# Substitutions in a minibinder against a Gaiavirus HTH binding protein

The target is the HTH binding protein from Gaiavirus.

Target sequence: MPQFIDDPRWSTENVSKIMQHNGIHSPADLAKAIPISRATLYRAFGTNWSGRATERLVEAIAVRFRVPSYLLVKESPCSAPQPTKRPESGKRNRSGSRGDR

Starting binder sequence: NNLENLSPAEREEVRIYRRMLRILARLMRAFEREVERALREARAQGDPRLERRIKRFHAIMFQFFMDMDAEIKKEKEKVANQ

A model of the two together, with the target as the first chain:
């Protein structure tokens, strides 16, 4: 529960779709729907629903719009247990890399 | 709200879109129930990689559902707003 790591970033695509679904076009509109100031929301989101996702804001949005919080953020590398793929060494999936990608 | 001025064909089109929205919502809820079940099972097995993968799959499908919802609503509004 200690939050030691950098805050994750918003999933801009999901957040924007949720906001559009609910008629919210800007952080100023969002400030009307949740009890967080416009200044705080503009700092958190900027102009395109991107930026840092603090735990407080994630929770407020998740509750207000009834979505699981993991849909609101891009990825939480530190909050998730490390995946078993710890290849960390040199070339992992590039094996044989045809390079035709 | 402005359905009173629609032709019978336009009213049928709106009705079809409303039914599609209802079906989409039911599918999304059913999918989310399966996600919850799958997350419970992954947690019971102590498999955090599987848990993360299920959450990622949920996020992708959520996006698809929201896109479809928005597209259908857009078409419905075109008819109603005409």
């Amino acid at each position: 529960m200690p939050q030691f790591i950098d805050d994750p970033r918003w999933s801009t695509e999901n957040v924007s779709k949720i906001m559009q679904h609910n008629g919210i076009h800007s952080p100023a509109d969002l400030a009307k729907a949740i009890p967080i100031s416009r200044a705080t929301l503009y700092r958190a989101f900027g102009t395109n629903w991107s930026g840092r996702a603090t735990e407080r804001l994630v929770e407020a949005i998740a509750v207000r719009f009834r979505v699981p919080s993991y849909l609101l953020v891009k990825e939480s590398p530190c909050s998730a247990p490390q995946p078993t793929k710890r290849p960390e060494s040199g070339k992992r999936n590039r094996s044989g890399s045809r390079g035709d990608r | 709200n402005n359905l009173e001025n629609l032709s019978p064909a336009e009213r049928e089109e709106v009705r079809i879109y409303r039914r599609m929205l209802r079906i989409l919502a039911r599918l999304m809820r059913a999918f989310e129930r399966e996600v919850e079940r799958a997350l419970r099972e992954a947690r019971a097995q102590g498999d955090p990689r599987l848990e993360r993968r299920i959450k990622r799959f949920h996020a992708i499908m959520f996006q698809f559902f929201m896109d479809m919802d928005a597209e259908i609503k857009k078409e419905k509004e075109k008819v109603a707003n005409q």

All structures and outcomes below are computed predictions, and none has been checked by experiment.

## 1. Lys55Ile

Lys55Ile is predicted to be harmful relative to the starting design, which serves as the template. Lys55, on the binder's second helix, packs against target Tyr70, whereas the isoleucine variant has no reliable binding pose. A short, branched side chain may be unable to lie along the ring as lysine can.

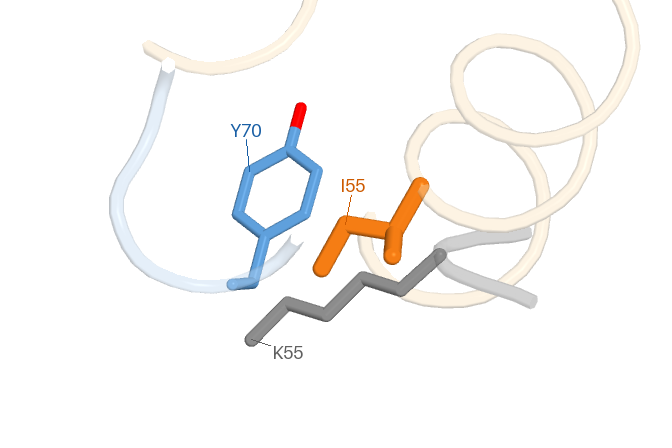
Lys55Ile beside target Tyr70, with the old side chain in gray, the new one in orange and target residues in blue. Only one of the repeated predictions is pictured each time, with dashes for its possible hydrogen bonds; a bond that most other predictions lack is treated as absent in the text.

## 2. Leu39Trp

With Leu39Trp, the modelled interaction gets weaker. Leu39, on the binder's first helix, only grazes target Tyr70. The tryptophan variant cannot be placed with confidence, perhaps because the bulky indole crowds this edge of the site.

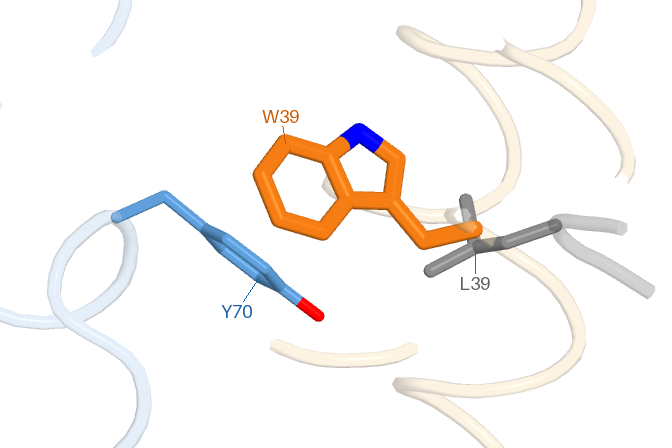
Leu39Trp with target Tyr70.

## 3. Met66His

The Met66His variant is predicted to bind more weakly. Met66, on the second helix, rests against target Lys17 and His21. Histidine leaves the pose uncertain, and its rigid, polar ring is plausibly a poor substitute for a flexible, nonpolar chain.

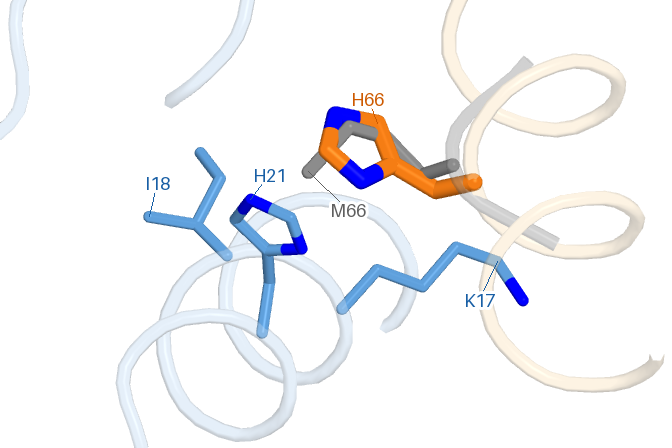
Met66His with target Lys17, Ile18 and His21.

## 4. Pro48Ala

Pro48Ala increases predicted affinity and becomes the template. Neither residue makes lasting contact with the target from this position in the second helix. Elsewhere, binder Arg52 gains a salt bridge to target Glu75, and binder Phe62 loses its packing on target Val67. The benefit is probably indirect, since alanine may let the helix settle differently.

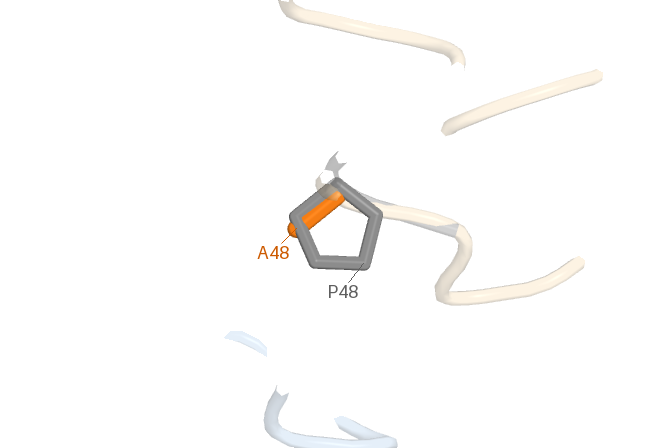
Pro48Ala, with the old binder laid onto the new pose and no target residue near enough to draw.

## 5. Lys55Arg

Predicted affinity decreases with Lys55Arg. Arginine packs on target Tyr70 as lysine does, and binder Arg56 even gains a salt bridge to target Glu75. These contacts do not explain the loss, but positive charge alone is evidently not enough at position 55.

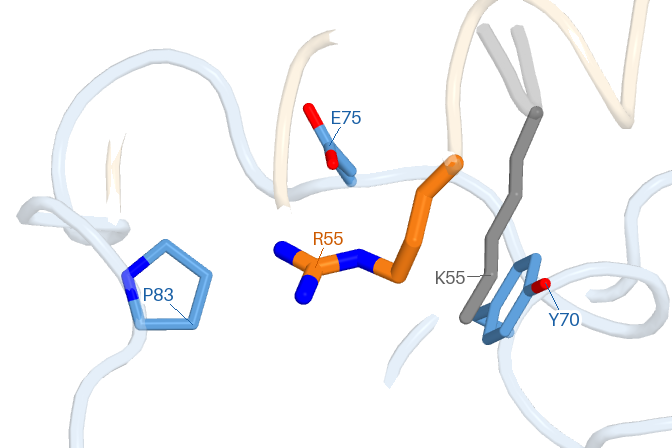
Lys55Arg with target Tyr70, Glu75 and Pro83.

## 6. Asp69Phe

The modelled interaction gets stronger with Asp69Phe, which is carried forward. In the template, Asp69 on the second helix only brushes target His21, while phenylalanine packs against it. An aromatic ring probably offers the imidazole a broader surface than a small carboxylate does.

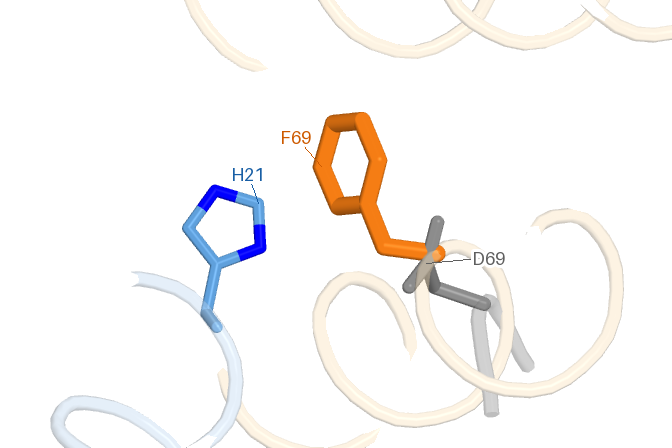
Asp69Phe with target His21.

## 7. Asp67Ala/Phe69His

Asp67Ala/Phe69His is predicted to be very harmful. In the template, binder Asp67 forms a salt bridge with target Lys17, and Phe69 packs on target His21. The variant, for which no dependable pose emerges, removes that charge and makes the ring smaller and more polar. Either change could be responsible.

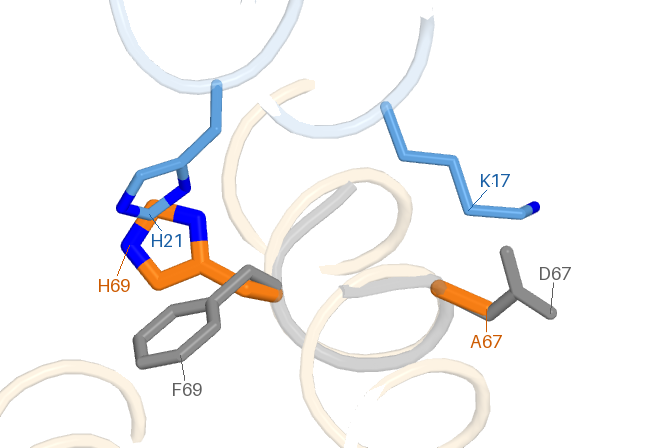
Asp67Ala/Phe69His with target Lys17 and His21, the variant laid onto the earlier design's pose.

## 8. Met66Leu

Met66Leu lowers predicted affinity. Leucine keeps methionine's contacts with target Lys17 and His21 and adds target Ile18. Binder Asp67 gains packing on Lys17, but binder Phe62 loses contact with target Asn14. The branched side chain may disturb its neighbours, so touching more residues need not mean a better fit.

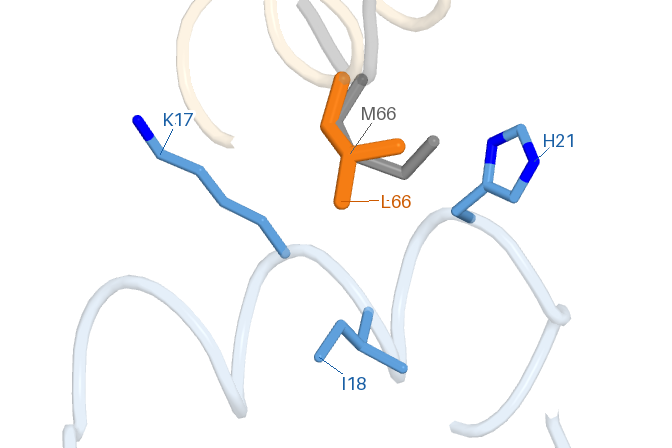
Met66Leu with target Lys17, Ile18 and His21.

## 9. Phe62Leu

With Phe62Leu, the binder is predicted to bind much more weakly. Phe62, on the second helix, packs on target Asn14, Ile18 and Leu71, and the leucine variant has no well-defined pose. Leucine is also hydrophobic but is probably too small to span this largely nonpolar patch.

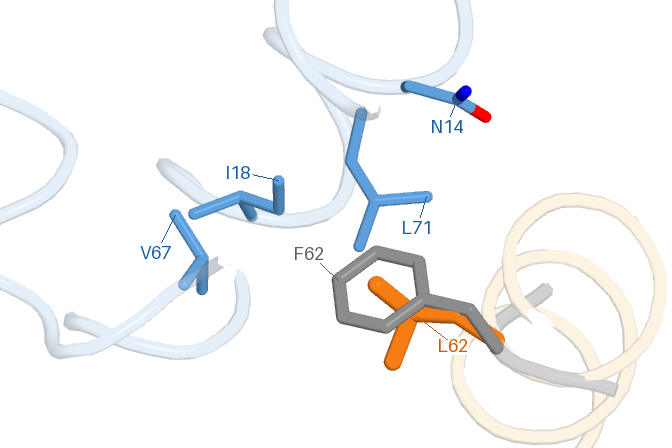
Phe62Leu with target Asn14, Ile18, Val67 and Leu71.

## 10. Gln63Ser/Phe64Lys

Gln63Ser/Phe64Lys is predicted to be helpful and becomes the template. Binder Gln63 hydrogen-bonds to target Asn14 and packs on target Lys17, whereas serine hydrogen-bonds to target Glu13 and Lys17. Its hydroxyl can both donate and accept, which may suit these opposite charges. The adjacent position 64 has no persistent target contact before or after, but its contribution cannot be separated from that of serine.

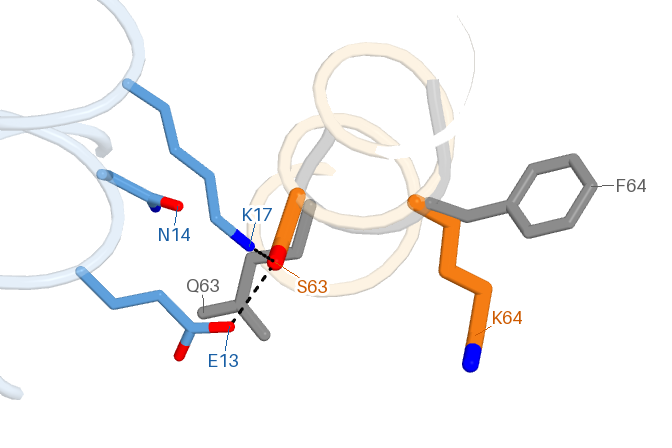
Gln63Ser/Phe64Lys with target Glu13, Asn14 and Lys17, the old binder laid onto the new pose.

## 11. Met66Asn

Met66Asn sharply decreases predicted affinity. Methionine's packing on target Lys17 and His21 gives way to an uncertain pose. Asparagine is short and polar, and together with the histidine and leucine results this suggests a need for a long, unbranched, nonpolar chain.

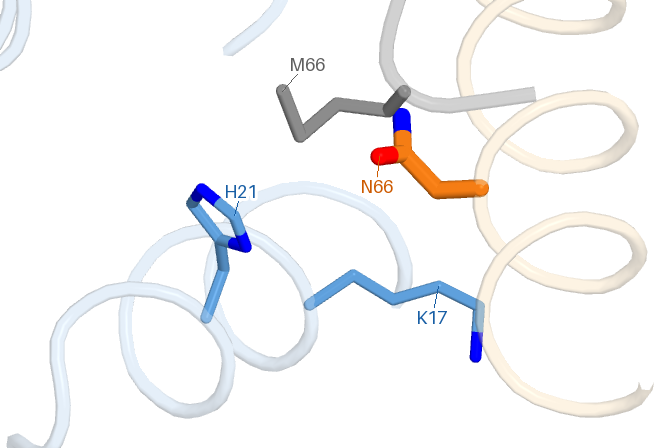
Met66Asn with target Lys17 and His21.

## 12. Asp67Tyr

The modelled interaction gets much weaker with Asp67Tyr. Binder Asp67 forms a salt bridge with target Lys17, although it also lies near the like charge of target Glu13. Tyrosine holds no steady contact, and the binder shifts on the target. The salt bridge appears to be worth more than relief from that repulsion, though tyrosine's bulk may also matter.

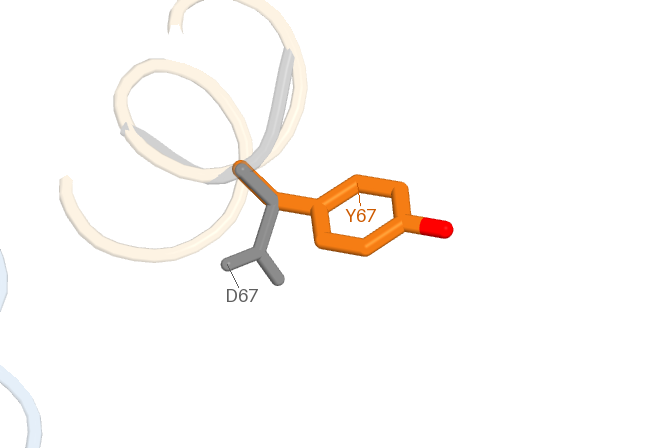
Asp67Tyr, with the old binder laid onto the new pose and no target residue close enough to show.

## 13. Arg49Asp/Ala59Met

The Arg49Asp/Ala59Met variant is predicted to bind more weakly. Both positions lie on the second helix, and 49 has no consistent target contact with either residue. Ala59 only grazes target Asn14 and Leu71, while methionine packs on Leu71. However, binder Arg56 loses the salt bridge to target Glu75 that it makes in the template. This loss may outweigh the added packing, and it cannot be assigned to either substitution alone.

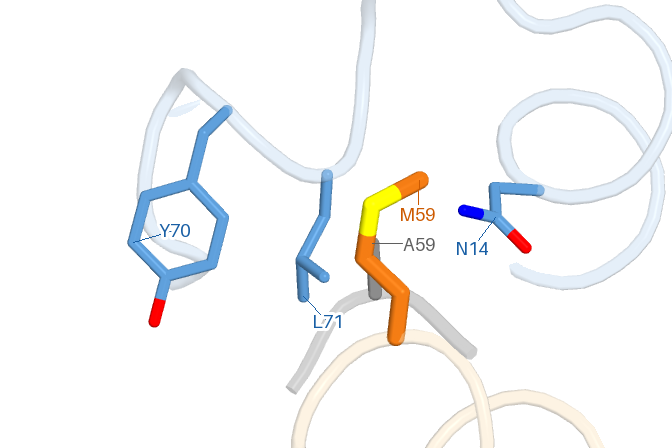
Ala59Met with target Asn14, Tyr70 and Leu71.

## 14. Asn1Ser

Asn1Ser is predicted to be harmless but brings no clear gain, so the template keeps asparagine. Neither residue engages the target from the binder's N-terminal loop, which fits the essentially unchanged outcome.

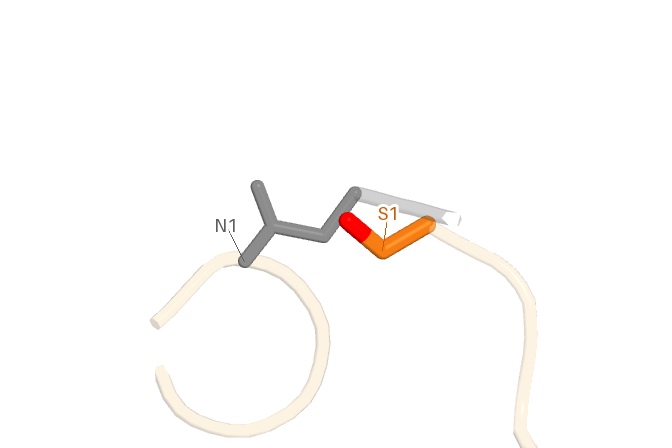
Asn1Ser, with no target residue near enough to draw.

## 15. Tyr17Phe/Ala59Arg

Predicted affinity increases with Tyr17Phe/Ala59Arg, and both substitutions enter the template. Binder position 17, on the first helix, makes no lasting target contact in either form. Where Ala59 only skims target Asn14 and Leu71, arginine hydrogen-bonds to the backbone of target Tyr70 and packs on Tyr70, Leu71 and Glu75. Its long chain ends in a hydrogen-bond donor group that methionine lacks. This is a plausible source of the gain, although neither substitution is tested alone.

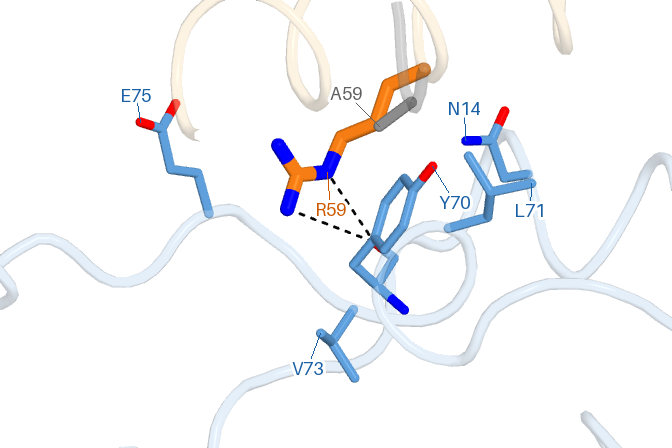
Ala59Arg with target Asn14, Tyr70, Leu71, Val73 and Glu75.

## 16. Asp67Glu/Phe69Thr

Asp67Glu/Phe69Thr weakens the modelled interaction. Glutamate keeps the salt bridge to target Lys17 and adds packing there, but it sits near the negative charge of target Glu13. Threonine makes only marginal contact with target His21, on which phenylalanine packs. Lost packing, repulsion or both could account for the decline.

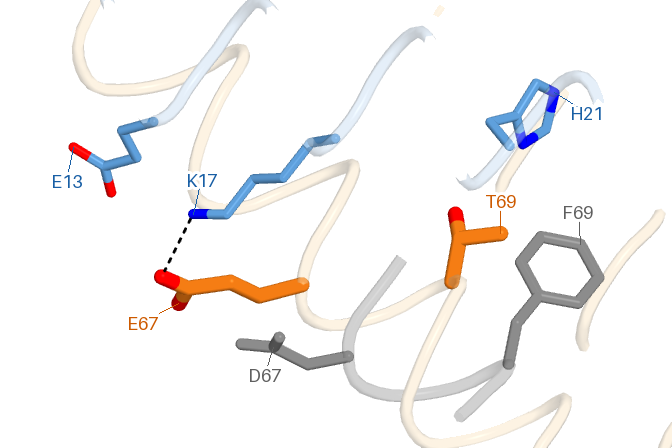
Asp67Glu/Phe69Thr with target Glu13, Lys17 and His21.

## The final design and the target's preferences

The best design is the template from trial 15, which carries Tyr17Phe/Pro48Ala/Ala59Arg/Gln63Ser/Phe64Lys/Asp69Phe. It is predicted to bind much more tightly than the starting design, and its interface is modelled with confidence.

Final binder sequence: NNLENLSPAEREEVRIFRRMLRILARLMRAFEREVERALREARAQGDARLERRIKRFHRIMFSKFMDMFAEIKKEKEKVANQ

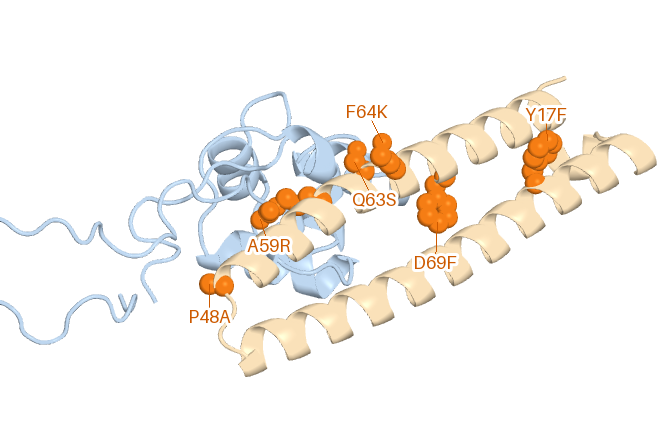
The whole final complex, with the target in pale blue, the binder in pale orange and side chains that differ from the start as orange spheres.

The predictions favor an interface carried by the binder's second helix. At its centre, they favor a large aromatic residue at binder position 62, where phenylalanine covers target Asn14, Ile18, Val67 and Leu71. They also favor methionine at 66 against target Lys17 and His21, and phenylalanine at 69 against His21, which binder Lys73 also hydrogen-bonds.

Beside this packing, the favored pattern is a small hydroxyl at binder position 63 for target Glu13 and Lys17, and a short acidic side chain at 67 for Lys17. Around target Tyr70, it is leucine at 39, lysine at 55, a hydrogen-bonding histidine at 58 and arginine at 59, with binder Arg56 pairing with target Glu75. Ser63 and Arg59 are supported only by paired substitutions, and Arg56, His58 and Lys73 are never varied. Away from the contacts, alanine is preferred to proline at 48.

The predictions argue against shrinking Phe62, removing the charge at 67, putting polar or branched residues at 66, and placing tryptophan at 39. Even the conservative replacement of Lys55 with arginine lowers predicted affinity, so side-chain shape appears to matter alongside charge and hydrophobicity.